# Nanobody variants against the flagellar protein FlgN

The target is the flagellar protein FlgN from Bacillaceae.

Target sequence: MSIENQVQLLEKTYQLHQSLLEISKRKEQLIKDNDIDGMRQVLMDERKHVKAIQQLEEKRVVETSEWFQTYAPEAEEQTIQQVINHLQNNEEKEQLQAIYENFIYVLADLKNQEQLNRELMEQSLQFVELSLDLLKPNHEKNMNYDKKQVQQNKASQSVFDSKA

Starting nanobody, numbered sequentially along its chain: EVQLVESGGRLVRTGGSLRLSCAASGDTFSDYTMGWFRQAPGKEREVVAEILGGADVTWHADFVKGRFTISRDNAKNTVYLQMNSLKPEDTAVYYCAAIKGFGFSDDYDHWGQGTQVTVSS

The two are predicted to dock like this:
């Protein structure tokens, strides 16, 4: 019985989330510096990461479903924890458990970083709106930016909470 | 489809550095996950590093971590493998490989012809 594909999918997905955390940390500094061009570039990179995570999650759901059809067709939940519980090889079990645990920690770090970025952006928006009023052009709302960031981060986190 | 041509393999001393290049031709290069593989005489081909399509996020095998770096230039349709701190054990034919989207090590279906790297004592 092979879990090699599931391990590869989890490892690649974990690395994408580590990279996404690095992007999120870069957002923090870009918000503090009010660097609009840098933020635009980072948001493009973030979107690519979210799309890749979605593709990997789709493959992982299929691999996990096929595994359960073969080895535990009666299972009520098709989660990665249930795969771990059904594994008989202790080395495979420990490997998969370690990746899963590391992944939970990176998700927690991402959530914390996202909340910080949201708070900083709200603070920065208040100051930008005041500055735009003094310059007399119609100021541009940055609410699109805040909503887009929060939605993307939440979507990638919830993709991993589904049947996997 | 995509066609791959490796270059840059040569003889180099232990501790030296070398950069391999893989030129790709074809549409949608950025959608391809690219990998570097190697095969030493009498050994099975093994994955060295991968760069995931779309996101350009990398993975490196433990035996090269900290010494080798995969990278990609989508404007030039080129994948690189920067190899530092080379050891005689790194002596092998190095292959560039590709698969559209996401794939597993066994799923790579586009391969270059390989480039020889030899690391002398």
């Amino acid at each position: 019985m092979s879990i090699e594909n599931q391990v590869q999918l989890l490892e690649k997905t974990y690395q994408l989330h580590q990279s996404l955390l690095e992007i999120s940390k870069r957002k923090e500094q870009l918000i503090k510096d009010n660097d609009i061009d840098g933020m635009r570039q980072v948001l493009m990179d973030e979107r690519k990461h979210v799309k890749a995570i979605q593709q990997l999650e789709e493959k992982r759901v299929v691999e996990t479903s096929e595994w359960f059809q073969t080895y535990a067709p009666e299972a009520e939940e098709q989660t990665i924890q249930q795969v771990i519980n059904h594994l008989q090889n202790n080395e495979e079990k420990e490997q998969l458990q370690a990746i899963y645990e590391n992944f939970i920690y990176v998700l927690a770090d991402l959530k914390n970083q996202e909340q910080l970025n949201r708070e900083l952006m709200e603070q920065s928006l208040q100051f930008v709106e005041l500055s735009l009023d003094l310059l007399k052009p119609n100021h541009e709302k940055n609410m699109n930016y805040d909503k887009k960031q929060v939605q993307q981060n939440k979507a990638s986190q919830s993709v991993f909470d589904s049947k996997a | 489809e995509v066609q791959l041509v490796e270059s840059g393999g040569r003889l180099v001393r232990t501790g030296g550095s070398l950069r391999l290049s893989c030129a790709a031709s074809g549409d949608t290069f950025s959608d391809y996950t690219m990998g570097w593989f190697r095969q030493a005489p009498g050994k099975e081909r093994e994955v060295v590093a991968e760069i995931l399509g779309g996101a350009d996020v990398t993975w490196h095998a433990d035996f090269v971590k900290g010494r080798f770096t995969i990278s990609r230039d989508n404007a030039k349709n080129t994948v690189y493998l920067q190899m530092n701190s080379l050891k005689p054990e790194d002596t092998a034919v190095y292959y560039c490989a590709a698969i559209k989207g996401f794939g597993f090590s066994d799923d790579y279906d586009h391969w270059g012809q390989g480039t020889q790297v030899t690391v002398s004592s």

Nothing here is measured; every structure and every effect on binding is a prediction.

## 1. V57L

V57, in the nanobody's CDR2, rests against target residues Q15, L16 and H49. The V57L variant is predicted to bind far less tightly than the parent sequence, here the starting design, and is not kept. It has no reliable placement on FlgN. Leucine is longer than valine and branches farther from the backbone, so its shape may suit this spot poorly.

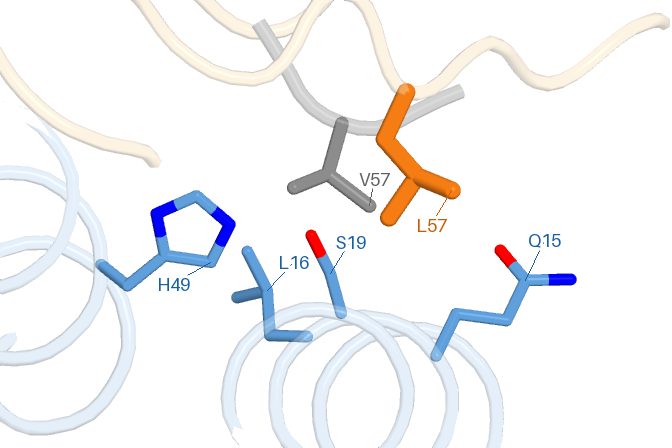
V57L beside target Q15, L16, S19 and H49, with the old side chain gray, the new one orange and target residues blue. The close-ups each come from a single predicted structure, whose polar contacts are dashed; the description keeps to bonds found in a majority of the models.

## 2. L52R, T58S, W59Y, F104Y

In CDR2, L52 lies against target K12 and L16, T58 grazes Q15, and W59 grazes E11 and Q15. In CDR3, F104 covers target N5, Q8, L9 and K59. Relative to the parent sequence, this variant is expected to bind much worse, and it is dropped. Its contacts are uncertain. Arginine could repel target K12, although no single change can be blamed.

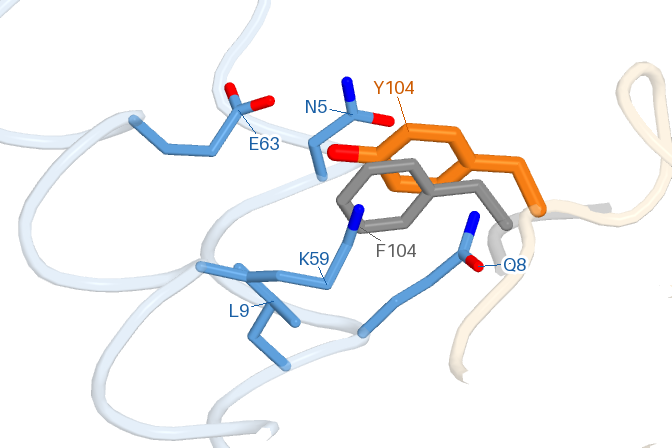
F104Y laid onto the parent pose, near target N5, Q8, L9, K59 and E63.

## 3. G53K

G53 in CDR2 makes only glancing contact with target A52. In our computational screen, G53K is predicted to weaken binding, so glycine stays. No dependable pose emerges. A long, charged side chain may be hard to accommodate, or the loop may need glycine's backbone freedom.

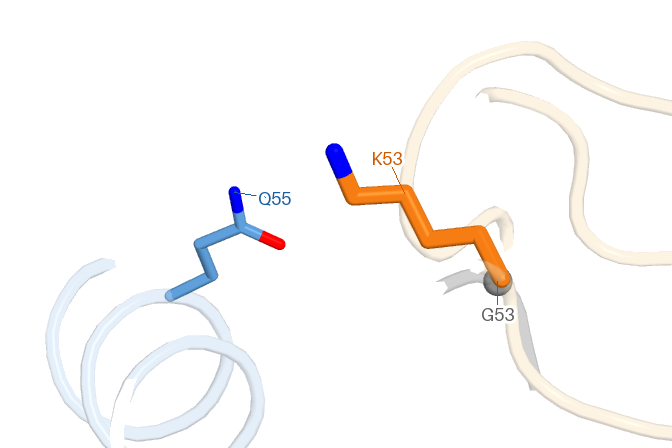
G53K overlaid on the parent pose, with target Q55.

## 4. T33S, A55I, G103V, D106G

A55 in CDR2 leans on target H49, and G103 in CDR3 makes a backbone hydrogen bond to target K12. Neither T33 in CDR1 nor D106 in CDR3 touches FlgN consistently. Predicted binding with these changes worsens, and none is retained. The binding geometry is unresolved. Valine might distort the backbone at position 103, but the other changes could also contribute.

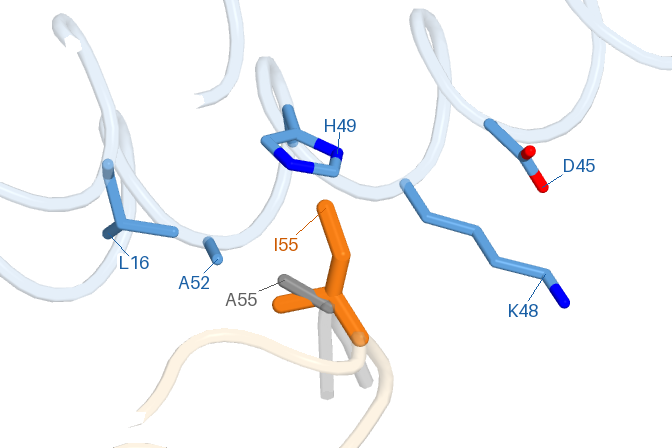
A55I laid onto the parent pose, among target L16, D45, K48, H49 and A52.

## 5. G103N

This change alone replaces the CDR3 glycine whose backbone bonds to target K12. The modelled G103N complex is less tightly bound than that of the parent sequence, which stays in place. The variant cannot be positioned with confidence. Glycine permits backbone angles and close approaches that are difficult for other residues, and the bond to K12 may depend on them.

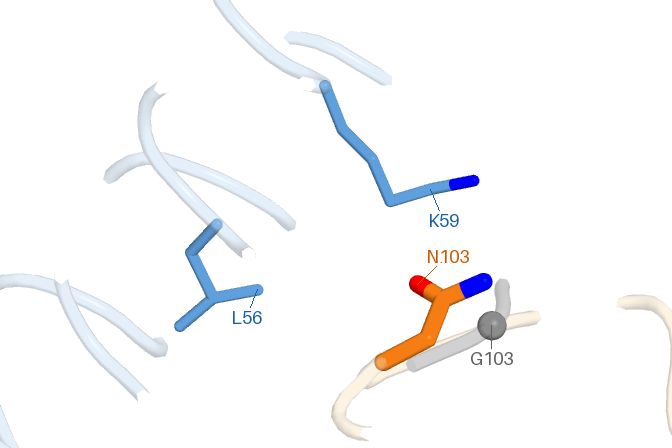
G103N overlaid on the parent pose, with target L56 and K59.

## 6. L52W, T58I, F102M, G103L

In CDR2, L52 meets target K12 and L16, while T58 brushes Q15. In CDR3, F102 sits against target K12, L56 and K59, and the G103 backbone bonds to K12. Compared with the parent sequence, the variant is expected to bind far worse and is set aside. It finds no convincing pose. Added bulk at positions 52 and 103 could crowd target K12, though the effects cannot be separated.

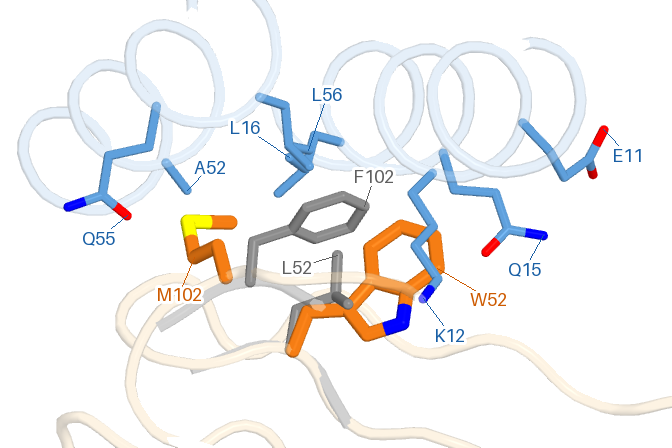
F102M and L52W laid onto the parent pose, near target K12, Q15, L16, A52, Q55 and L56.

## 7. G54N, I99K, G103V, D109A

G54 in CDR2 just reaches target K48. In CDR3, G103 bonds to target K12, while I99 and D109 have no lasting contact with FlgN. The screen predicts weaker binding, so the parent sequence is unchanged. The new contacts cannot be assigned. Loss of G103 is a plausible contributor, since G103N alone is also unfavorable.

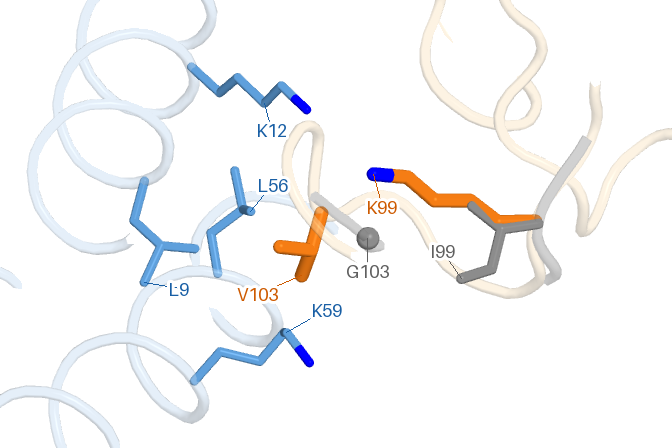
G103V and I99K overlaid on the parent pose, with target L9, K12, L56 and K59.

## 8. G54N, V57I, T58F, F102I

In CDR2, G54 and T58 lightly touch target K48 and Q15, respectively, and V57 rests on Q15, L16 and H49. F102 in CDR3 contacts target K12, L56 and K59. Predicted binding improves greatly, and this variant becomes the parent sequence.

The nanobody shifts on the target helices. I102 lies against target A52, Q55 and K59 and makes a backbone hydrogen bond to K59. N54 settles against target K48, I57 meets L16, K48, H49 and A52, and F58 only skims L16. The unchanged binder residue D56 gains packing and a salt bridge with target K48, while approaching the like-charged D45. Binder L52 loses its packing against target L16. The smaller side chain at 102 may let the loops seat differently, but this variant alone cannot apportion credit.

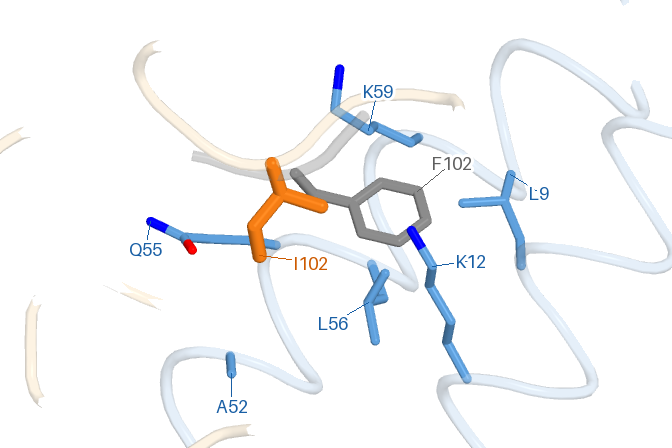
F102I among target L9, K12, A52, Q55, L56 and K59.

## 9. W59Y

W59 in CDR2 now lies across target K12, Q15 and L16 and hydrogen-bonds to the K12 backbone. The W59Y variant is computed to bind far less tightly than the parent sequence, so tryptophan stays. No trustworthy pose results. Tyrosine is also aromatic and can donate a hydrogen bond, but its smaller ring and differently placed donor probably cannot reproduce the indole's fit.

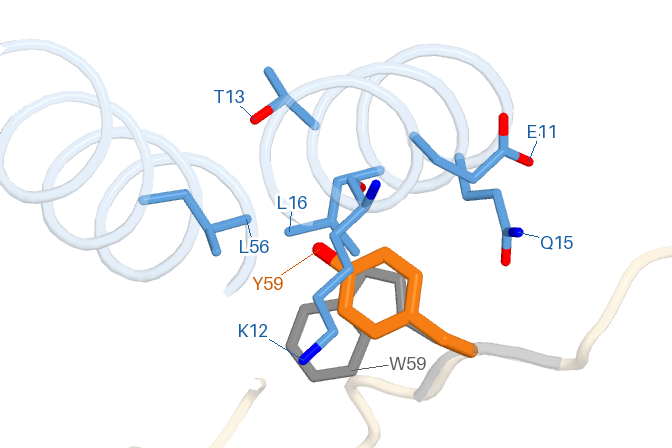
W59Y laid onto the parent pose, near target E11, K12, Q15 and L16.

## 10. D56E, I57N, W59Y, S105L

In CDR2, D56 pairs with target K48 near D45, I57 contacts L16, K48, H49 and A52, and W59 covers K12, Q15 and L16. S105 in CDR3 hydrogen-bonds to target Q8. Relative to the parent sequence, the variant is predicted to bind much worse and is discarded. Its placement is uncertain. W59Y could be enough to explain the loss, so little follows about the other changes.

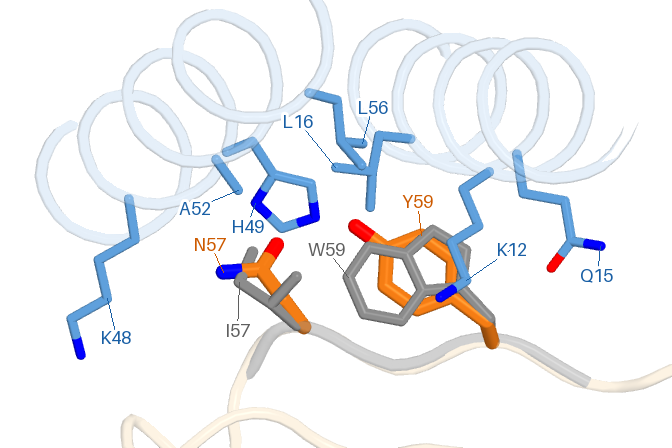
W59Y and I57N overlaid on the parent pose, with target K12, Q15, L16, K48, H49 and A52.

## 11. I57V

I57 in CDR2 touches target L16, K48, H49 and A52, and this change restores the starting valine. In the screen, I57V is predicted to strengthen binding, and it becomes the parent sequence. Valine still meets L16, K48 and H49 but no longer rests on A52. The contacts alone do not explain the gain; one methylene group less may simply fit more comfortably.

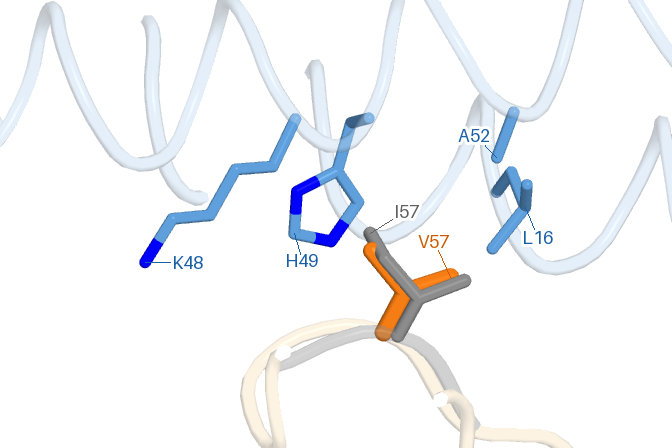
I57V beside target L16, K48, H49 and A52.

## 12. V57W

V57 in CDR2 sits against target L16, K48 and H49. Modelled binding with V57W worsens sharply, and valine is retained. The variant has no well-defined pose. Tryptophan is probably too large, which fits a site that prefers valine to both isoleucine and leucine.

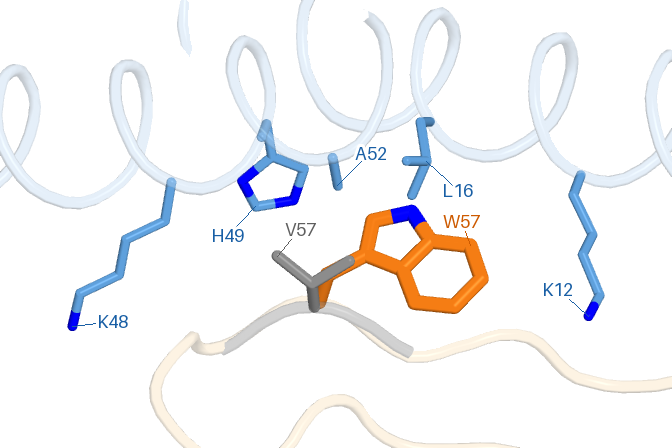
V57W laid onto the parent pose, among target K12, L16, K48, H49 and A52.

## 13. I102F

I102 in CDR3 contacts target A52, Q55, L56 and K59, with a backbone hydrogen bond to K59. With the starting phenylalanine restored, the complex is predicted to be far less tightly bound than that of the parent sequence, so isoleucine stays. No reliable pose remains. This reversal isolates one change from variant 8 and shows that I102 matters in this background, perhaps because the shifted loop leaves too little room for an aromatic ring.

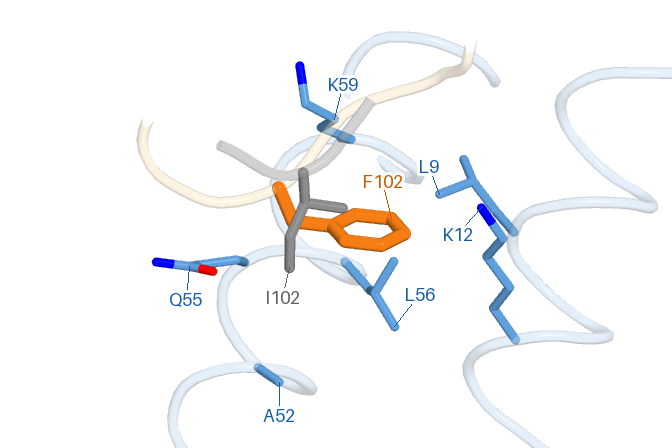
I102F among target L9, K12, A52, Q55, L56 and K59.

## 14. S105I

S105 in CDR3 hydrogen-bonds to target Q8 through its backbone and its side chain. Against the parent sequence, S105I is expected to bind much worse and is not carried forward. Its contacts are unresolved. Isoleucine lacks a hydroxyl group, so it probably trades a hydrogen bond for nonpolar bulk beside the glutamine amide.

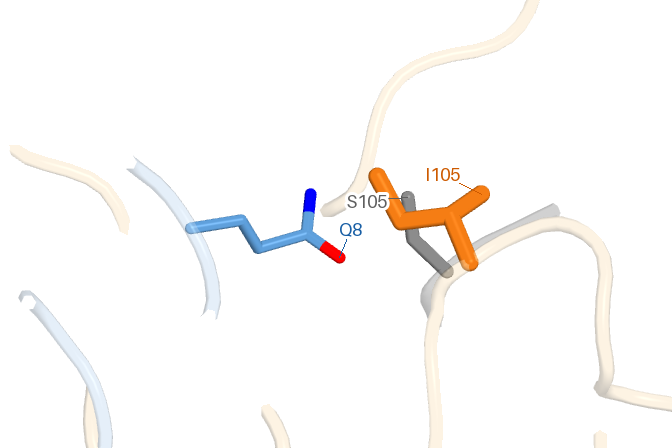
S105I beside target Q8.

## 15. S105T

The same CDR3 serine, bonded to target Q8, changes to threonine. The screen predicts roughly unchanged binding, and the parent sequence keeps serine. T105 preserves the backbone and side-chain hydrogen bonds to Q8. Threonine is beta-branched like isoleucine, which suggests that branching is tolerated here and that the hydroxyl is the useful feature.

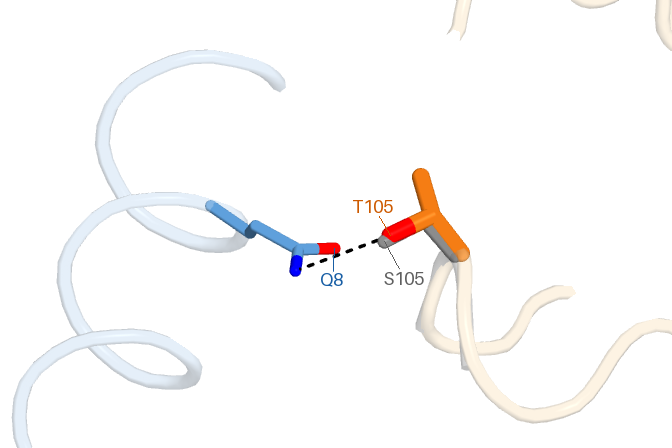
S105T beside target Q8.

## 16. D31T, N54G, A55I, S105T

N54 in CDR2 rests on target K48, and S105 in CDR3 bonds to target Q8. D31 in CDR1 and A55 in CDR2 make no persistent contact. Predicted binding worsens greatly, and the variant is dropped.

The nanobody adopts a different pose: I55 lies against target Q8, L9, K12, L56 and K59, G54 grazes Q8, and T105 meets D45. These contacts apparently do not make up for the previous arrangement. S105T is about neutral alone, so suspicion falls on the other changes or their combination.

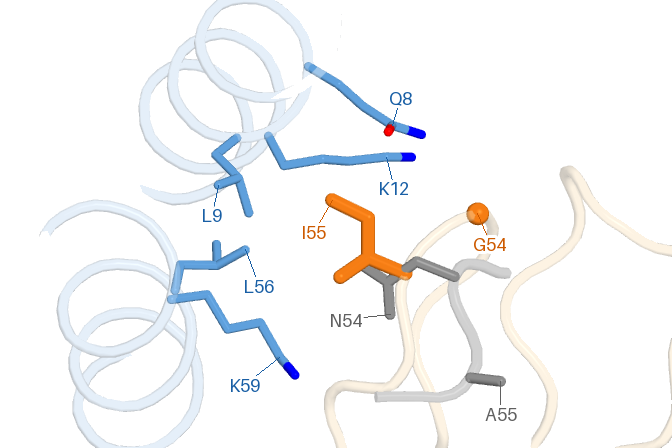
A55I and N54G, with the old binder laid onto the new pose, near target Q8, L9, K12, L56 and K59.

## 17. N54D, G103S, F104Y, S105N

N54 in CDR2 contacts target K48. In CDR3, G103 bonds to target K12, F104 covers N5, Q8, L9 and E63, and S105 bonds to Q8. The variant is computed to bind far less tightly than the parent sequence and is not kept. It yields no credible pose. Altering three consecutive contact residues may disrupt CDR3, but the individual effects are unknown.

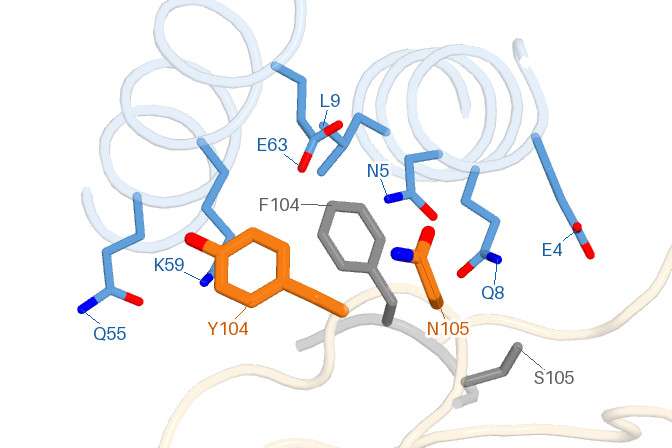
F104Y and S105N overlaid on the parent pose, with target N5, Q8, L9, K59 and E63.

## What FlgN asks of a binder

Variant 11 ranks best overall and differs from the start by G54N, T58F and F102I. It is predicted to bind far better than the starting nanobody, with moderate confidence in the modelled interface.

Final sequence: EVQLVESGGRLVRTGGSLRLSCAASGDTFSDYTMGWFRQAPGKEREVVAEILGNADVFWHADFVKGRFTISRDNAKNTVYLQMNSLKPEDTAVYYCAAIKGIGFSDDYDHWGQGTQVTVSS

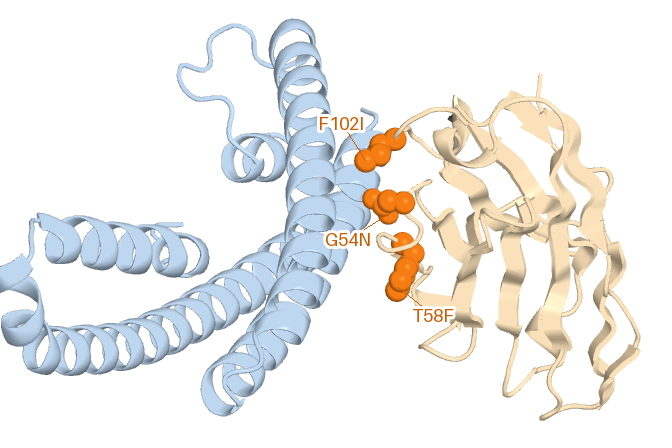
The whole final complex, with FlgN pale blue, the nanobody pale orange and the side chains that differ from the start as orange spheres.

The predictions favor a close fit of CDR2 and CDR3 against the FlgN helices. In CDR2, they favor a compact valine at 57 against target L16, K48 and H49, and tryptophan at 59 to cover K12, Q15 and L16 while bonding to the K12 backbone. In CDR3, they favor isoleucine at 102 against target A52, Q55, L56 and K59, glycine at 103 for the backbone bond to K12, and serine or threonine at 105 to offer Q8 a hydroxyl.

Other modelled contacts are not tested individually. Binder E50 and D56 form salt bridges with target K12 and K48, respectively. Binder N54 also rests on K48, F104 covers the target patch around L9, and framework H60 makes a backbone hydrogen bond to target Q15. Binder D56 and D62 sit near the like charges of target D45 and E11, at an unknown cost.

The predictions argue against enlarging position 57, placing lysine at 53, tyrosine at 59 or phenylalanine at 102, adding a side chain at 103, and removing the hydroxyl at 105. Even conservative changes such as V57L and W59Y carry large predicted penalties, so exact side-chain shape appears to matter on this surface.